Scientist: The target is ferritin from Bacteroidota, with this sequence: MLTKKIEDLCNRQIEREGYSSNLYLAMASWAETKGMSGIAEWLYAQAEEERAHMLKFFRYVNERNGTAIVPEFKKPPVKYKGIPELFDEVLKHEKFISASINEVLEAAIADKDYATVNWIQWFVDEQVEEESSAQMIIDKIKLAGEHGIYFLDRDIMNFRGE

The starting minibinder is: NKEKILKKIRKKIAIILRKAKKTKNQARRNRLVTEAYNGLLQLMEAGIGTAKDYKKILRRIEKAMNEMAEPDEDQLEVTKKMLKAYD

In silico complex, binder last:
């Protein structure tokens, strides 16, 4: 059985992961307008992964005899400053999600909810990879120089599954 | 045969840029500019062409974008920076 505190944090995470999916979808749509279809494909794939993350929390809450709630989702931004700055926003967002996951972990430890401590480790590991992937893309844009956005667009899907 | 490949890619770029200038949809137009630029990158990566050849291609891409109502700001900036680098 989840405590009310853990149940509430998990339902908050359902909203935050669902918003992440919508955010990446909005970014993908914007990347299309820039003529960057490879970057858009990467973002579409990220949107699907974040939806899967939301569902993983949703199922867990119900599995632990809580009640998973489908929340209202805020509208993400429709425009972004540029392709390099887009990935700064991705990294910033992933760090926000990592902090959210750590809050769930801290609460689970405090409540001695060891099932949740064990279960949440999947997300702890996932967030390490999400932050690393975003940072790697930022670094590749910098190293590619003036051609950076074109090299990234051509090659970015090759980085998936690494 | 490097000279044959250079001519083929330059012709492909010219065709793509003419199509981009006729294209109304912003996303499709900008994708065509991306395709043209990728042709330039293909030459550079293969070691085909000279700095003079690359500068001519970049001028052609810039000219095509300047004839568009709303060229993509990032694509235009990259092109201008590369032209400056070849001065």
């Amino acid at each position: 059985m989840l405590t009310k505190k853990i149940e509430d944090l998990c339902n908050r995470q359902i909203e935050r992961e669902g918003y992440s999916s919508n955010l990446y979808l909005a970014m993908a749509s914007w990347a299309e307008t820039k003529g960057m279809s490879g970057i858009a494909e990467w973002l579409y794939a990220q949107a699907e992964e974040e939806r899967a993350h939301m569902l993983k929390f949703f199922r867990y809450v119900n599995e632990r005899n809580g009640t998973a709630i489908v929340p209202e989702f805020k509208k993400p931004p429709v425009k972004y400053k540029g392709i390099p700055e887009l990935f700064d926003e991705v990294l910033k967002h992933e760090k926000f999600i990592s902090a959210s996951i750590n809050e769930v972990l801290e609460a689970a430890i405090a409540d001695k909810d060891y099932a949740t401590v064990n279960w949440i480790q999947w997300f702890v590991d996932e967030q390490v990879e999400e932050e690393s992937s975003a940072q790697m893309i930022i670094d590749k844009i910098k190293l590619a120089g003036e051609h950076g956005i074109y090299f990234l667009d051509r090659d970015i899907m090759n980085f998936r599954g690494e | 045969n490097k000279e044959k490949i250079l001519k083929k890619i330059r012709k492909k770029i010219a065709i793509i840029l003419r199509k981009a200038k006729k294209t109304k949809n912003q996303a499709r137009r900008n994708r065509l500019v991306t395709e043209a630029y990728n042709g330039l990158l293909q030459l550079m990566e293969a070691g085909i062409g000279t700095a003079k050849d690359y500068k001519k291609i970049l001028r052609r891409i810039e000219k095509a974008m300047n004839e568009m109502a709303e060229p993509d700001e990032d694509q235009l900036e990259v092109t201008k920076k590369m032209l400056k680098a070849y001065d």

Nothing here has been measured, and all structures and effects on binding are computed predictions.

What does E45P, in the binder's helix 2, do?

Colleague: Predicted affinity is much lower. Binder E45 forms a salt bridge with target R154, whereas the mutant cannot be placed reliably. Proline removes the charge and lacks the backbone NH that a helix uses, so either loss could matter.

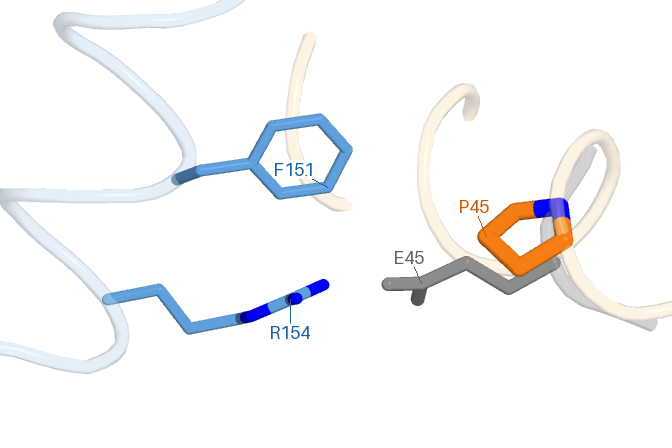
E45P overlaid on the starting pose near target F151 and R154, with the old side chain gray, the new one orange and target residues blue. Each close-up shows one of several predicted models, with close polar atoms joined by dashes; only those that persist from model to model count as bonds in the text.

Scientist: What about Y37R+L41F+D72E, spanning helix 2 and a loop?

Colleague: That mutant is predicted to bind far more weakly. In the starting binder, Y37 hydrogen-bonds to target H147 and rests against it and Y150, L41 meets target H147 and F151, and D72 pairs with target K34. The new arrangement is uncertain, and this mutant alone cannot show which substitution is responsible.

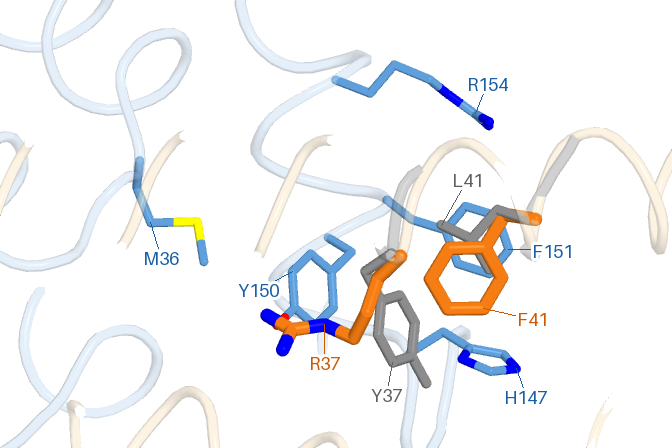
L41F and Y37R overlaid on the starting pose, near target H147, Y150 and F151.

Scientist: And M44A, in helix 2?

Colleague: It is predicted to be harmful. Binder M44 lies against target H147. No dependable pose emerges with alanine, but its methyl group is probably too short to cover that ring.

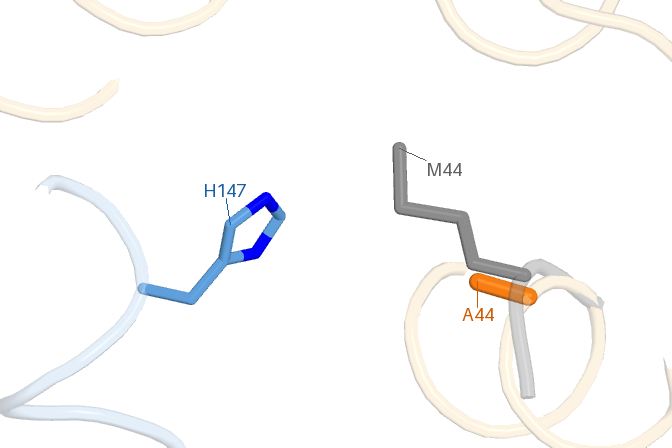
M44A beside target H147.

Scientist: How does V78L, in helix 4, fare?

Colleague: Predicted affinity is lower. Binder V78 nestles against target I149 and Y150, while leucine's contacts are unresolved. Both side chains are hydrophobic, which suggests that size or shape matters here too.

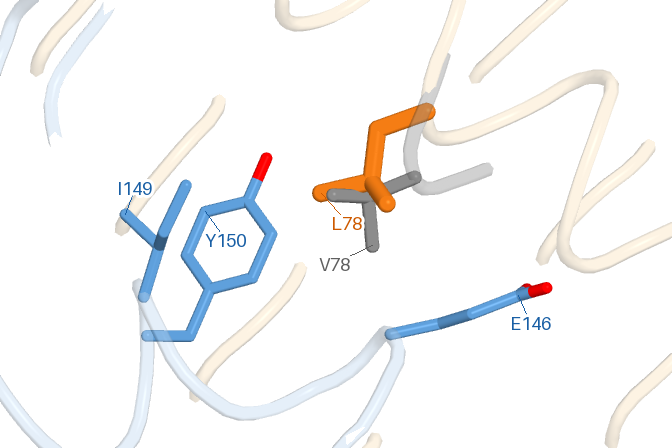
V78L with target E146, I149 and Y150.

Scientist: What happens with D74Y, in the same helix?

Colleague: Predicted affinity is higher, and this mutant becomes the current lead. Binder D74 gives up a salt bridge with target K34, but Y74 lies against target G82, I83 and I149 and hydrogen-bonds to the I83 backbone. Covering this largely nonpolar patch plausibly outweighs the lost charge pair.

Elsewhere, binder Q75 gains a hydrogen bond to the target's K34 backbone and contact with its M36, and binder E45 reaches target F151. Binder Y37 loses its hold on target H147.

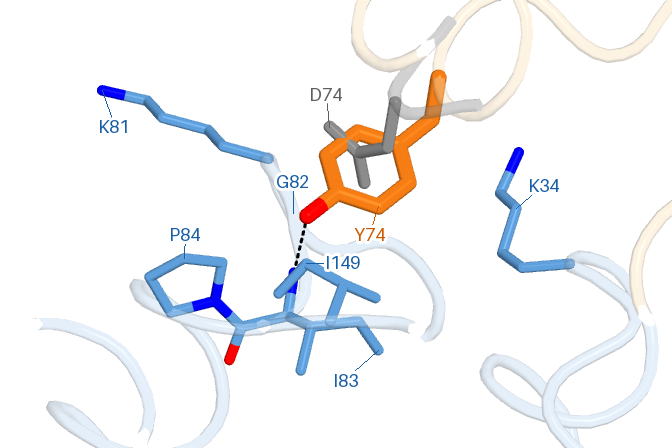
D74Y among target K34, G82, I83 and I149.

Scientist: What does the neighboring Q75I do?

Colleague: It is predicted to be very harmful. In the current lead, Q75 hydrogen-bonds to the target's K34 backbone and Y150, and packs against its M36 and Y150. The mutant has no clear placement, but isoleucine's side chain cannot make hydrogen bonds, a likely reason for the loss.

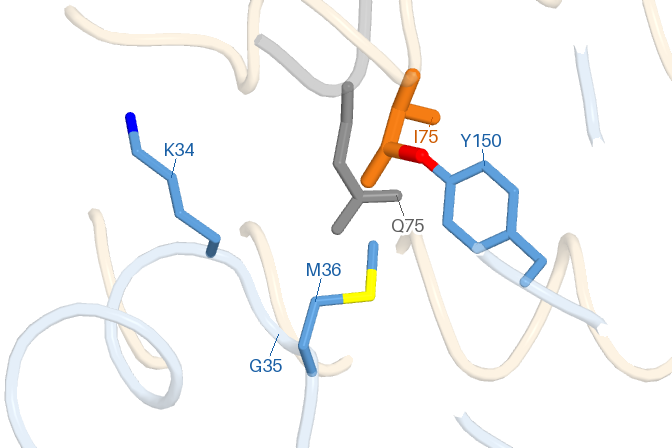
Q75I near target K34, M36 and Y150.

Scientist: And Y74P?

Colleague: Predicted affinity is far lower, with no trustworthy pose. Proline has neither the reach of binder Y74 toward target G82, I83 and I149 nor its hydroxyl. It may also disturb helix 4.

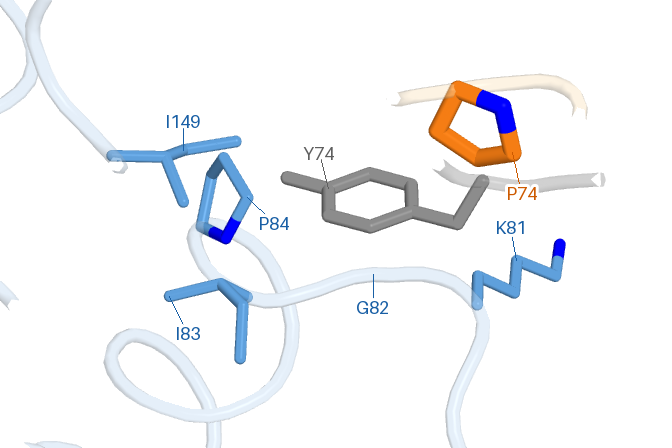
Y74P with target G82, I83 and I149.

Scientist: How about V78K?

Colleague: This mutant is predicted to bind much more weakly. V78 in the current lead sits against target Y150, and where lysine would go is unclear. A long, charged side chain probably fits poorly in a spot occupied by a compact, nonpolar one.

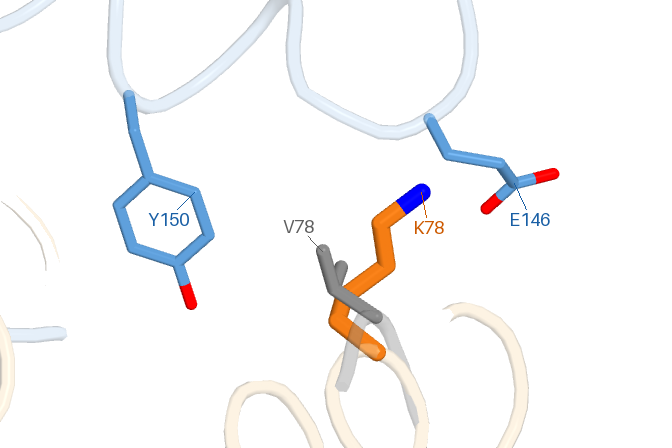
V78K beside target E146 and Y150.

Scientist: What about Y86L, near the binder's C terminus?

Colleague: Predicted affinity is sharply lower. Binder Y86 only grazes target H147, and the mutant's position is uncertain, so the contacts do not explain an effect this large.

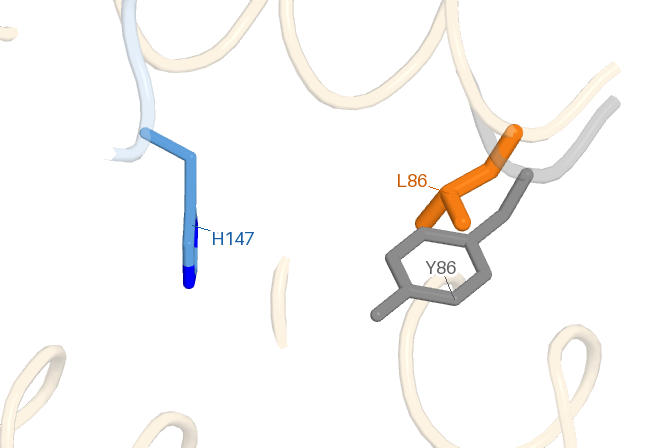
Y86L near target H147.

Scientist: Back in helix 2, what does T34I do?

Colleague: The substitution is predicted to be strongly harmful. Binder T34 hydrogen-bonds to the backbone of target G35 and leans on target Y150. Isoleucine removes the hydroxyl and adds bulk, and without a reliable structure those effects are hard to separate.

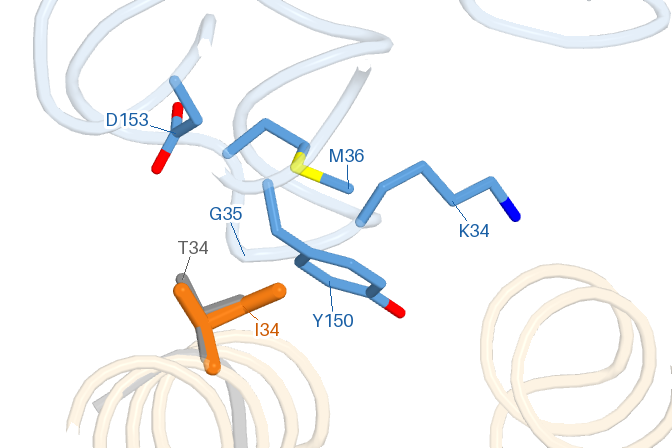
T34I among target G35, M36 and Y150.

Scientist: And T34R?

Colleague: Predicted affinity is again much lower, and the binding arrangement is unresolved. Arginine can donate hydrogen bonds, but it is charged and far longer than threonine. The space by target G35 and Y150 may be too tight for either larger residue.

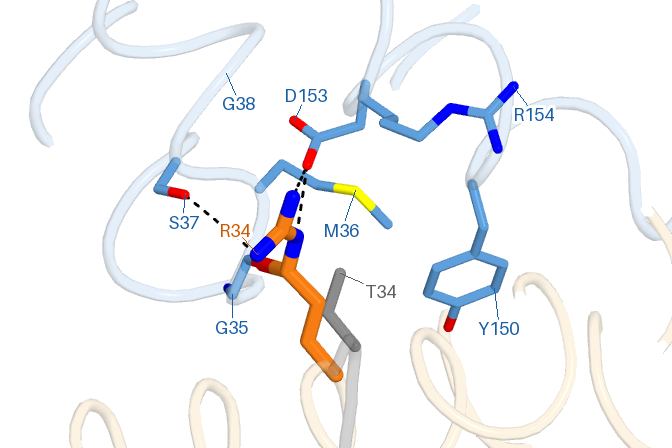
T34R among target G35, Y150, D153 and R154.

Scientist: What does D72E do by itself?

Colleague: It is predicted to be very harmful. Binder D72 touches target K34 from a loop and forms a salt bridge with it, while the mutant cannot be positioned with confidence. Glutamate keeps the charge but adds a methylene, so reach seems important. This substitution could also account for the earlier triple mutant's result, although that had a different parent.

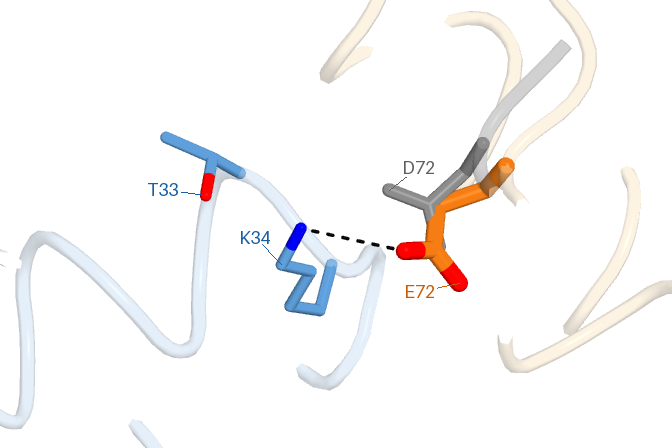
D72E beside target T33 and K34.

Scientist: How does A27G+R31E+V78T fare, across helices 2 and 4?

Colleague: The combination is predicted to bind far more weakly, and its contacts are uncertain. In the current lead, A27 and R31 only brush the target around E32 and G35, while V78 meets target Y150. Glycine could loosen the helix, glutamate could repel target E32, and threonine puts a hydroxyl at a nonpolar contact. None can be singled out.

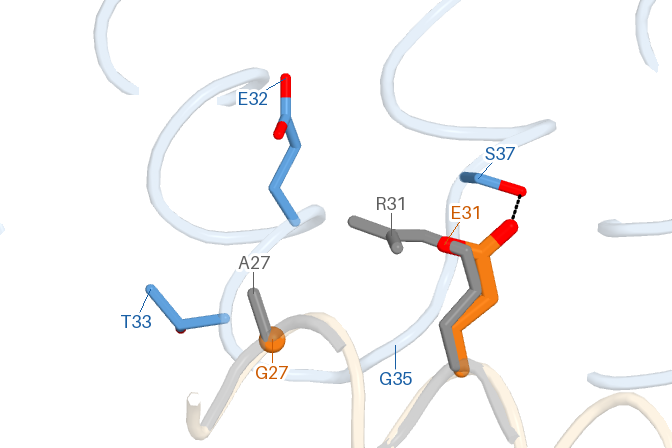
R31E and A27G near target E32, T33, G35 and S37.

Scientist: What about Y37H, in helix 2?

Colleague: Predicted affinity is much higher, so Y37H joins D74Y in the current lead. Binder Y37 simply rests against target Y150, whereas H37 keeps that contact and adds a hydrogen bond to it. The smaller ring probably brings a nitrogen to a suitable distance. Binder Q26 also gains contact with target T33.

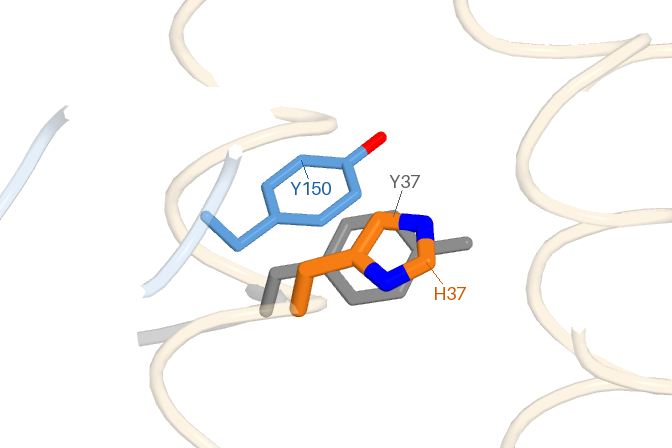
Y37H beside target Y150.

Scientist: And T34V+N38H+A85V, across helices 2 and 4?

Colleague: Together they are predicted to be helpful, and all three enter the current lead. Binder V34 loses threonine's hydrogen bond but fits against target G35, M36 and Y150. Where binder N38 hardly reaches target Y150, H38 hydrogen-bonds to the target's Y150 backbone and D153, and packs against its Y150 and R154. Binder V85 turns alanine's glancing contact with target E146 into a fuller one. Binder R31 also gains a hydrogen bond to the target's G35 backbone, although binder E45 now lies near the like charge of target D155.

No single substitution can take the credit. Still, valine is about threonine's size, which suggests that bulk, more than the missing hydroxyl, is the trouble with T34I and T34R.

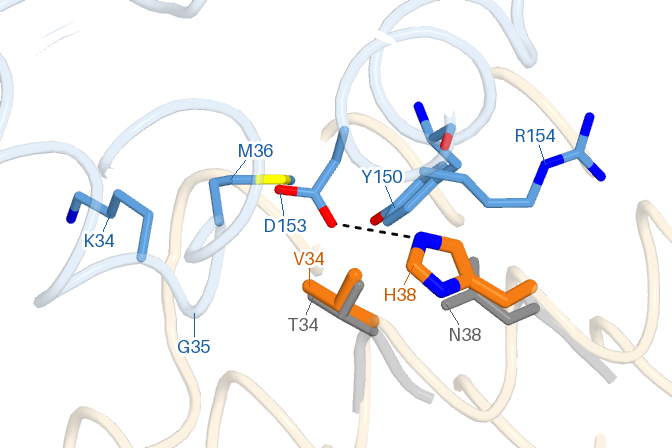
T34V and N38H among target G35, M36, Y150, D153 and R154.

Scientist: What does Y74F do?

Colleague: Predicted affinity is lower, so tyrosine stays. Binder F74 still lies against target G82, I83 and I149, but the hydrogen bond to the I83 backbone is gone. Since the residues differ only by a hydroxyl, that bond probably adds to what the ring provides.

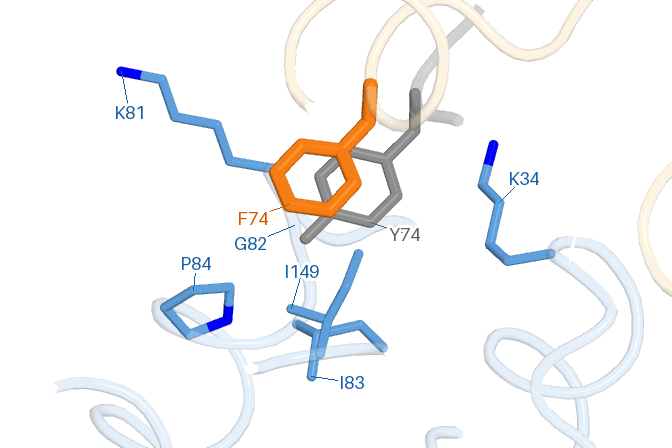
Y74F with target G82, I83 and I149.

Scientist: Which design is best overall?

Colleague: The one carrying T34V+Y37H+N38H+D74Y+A85V. It is predicted to bind far more tightly than the starting design, and its interface is modelled with confidence.

Its sequence is: NKEKILKKIRKKIAIILRKAKKTKNQARRNRLVVEAHHGLLQLMEAGIGTAKDYKKILRRIEKAMNEMAEPDEYQLEVTKKMLKVYD

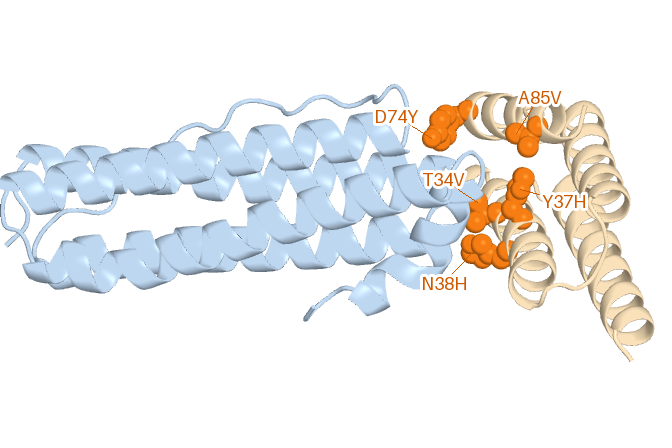
The whole final complex, with the target pale blue, the binder pale orange and side chains that differ from the start as orange spheres.

Scientist: So what does this target want from a binder?

Colleague: The predictions favor close packing around target Y150, supported by hydrogen bonds, often to the target's backbone. On the binder, that means histidine at 37, glutamine at 75 and a compact valine at 78. Position 74 does best with tyrosine, whose ring covers the patch by target I83 and I149 while its hydroxyl reaches the backbone. Valine at 34, histidine at 38 and valine at 85 are favored as a group.

Around that core, the predictions favor keeping the binder's short, acidic D72 against target K34, its long M44 against target H147 and its Y86, which hydrogen-bonds to H147 in the final design. Binder E45 pairs with target R154, though its only comparison is with proline.

They argue against proline at binder positions 45 and 74, larger side chains at 34 and 78, and removing the hydrogen-bonding groups at 74 and 75. Even conservative substitutions such as D72E, V78L and Y74F lower predicted affinity, so a side chain's length, shape and polar groups appear to matter alongside its general chemical class.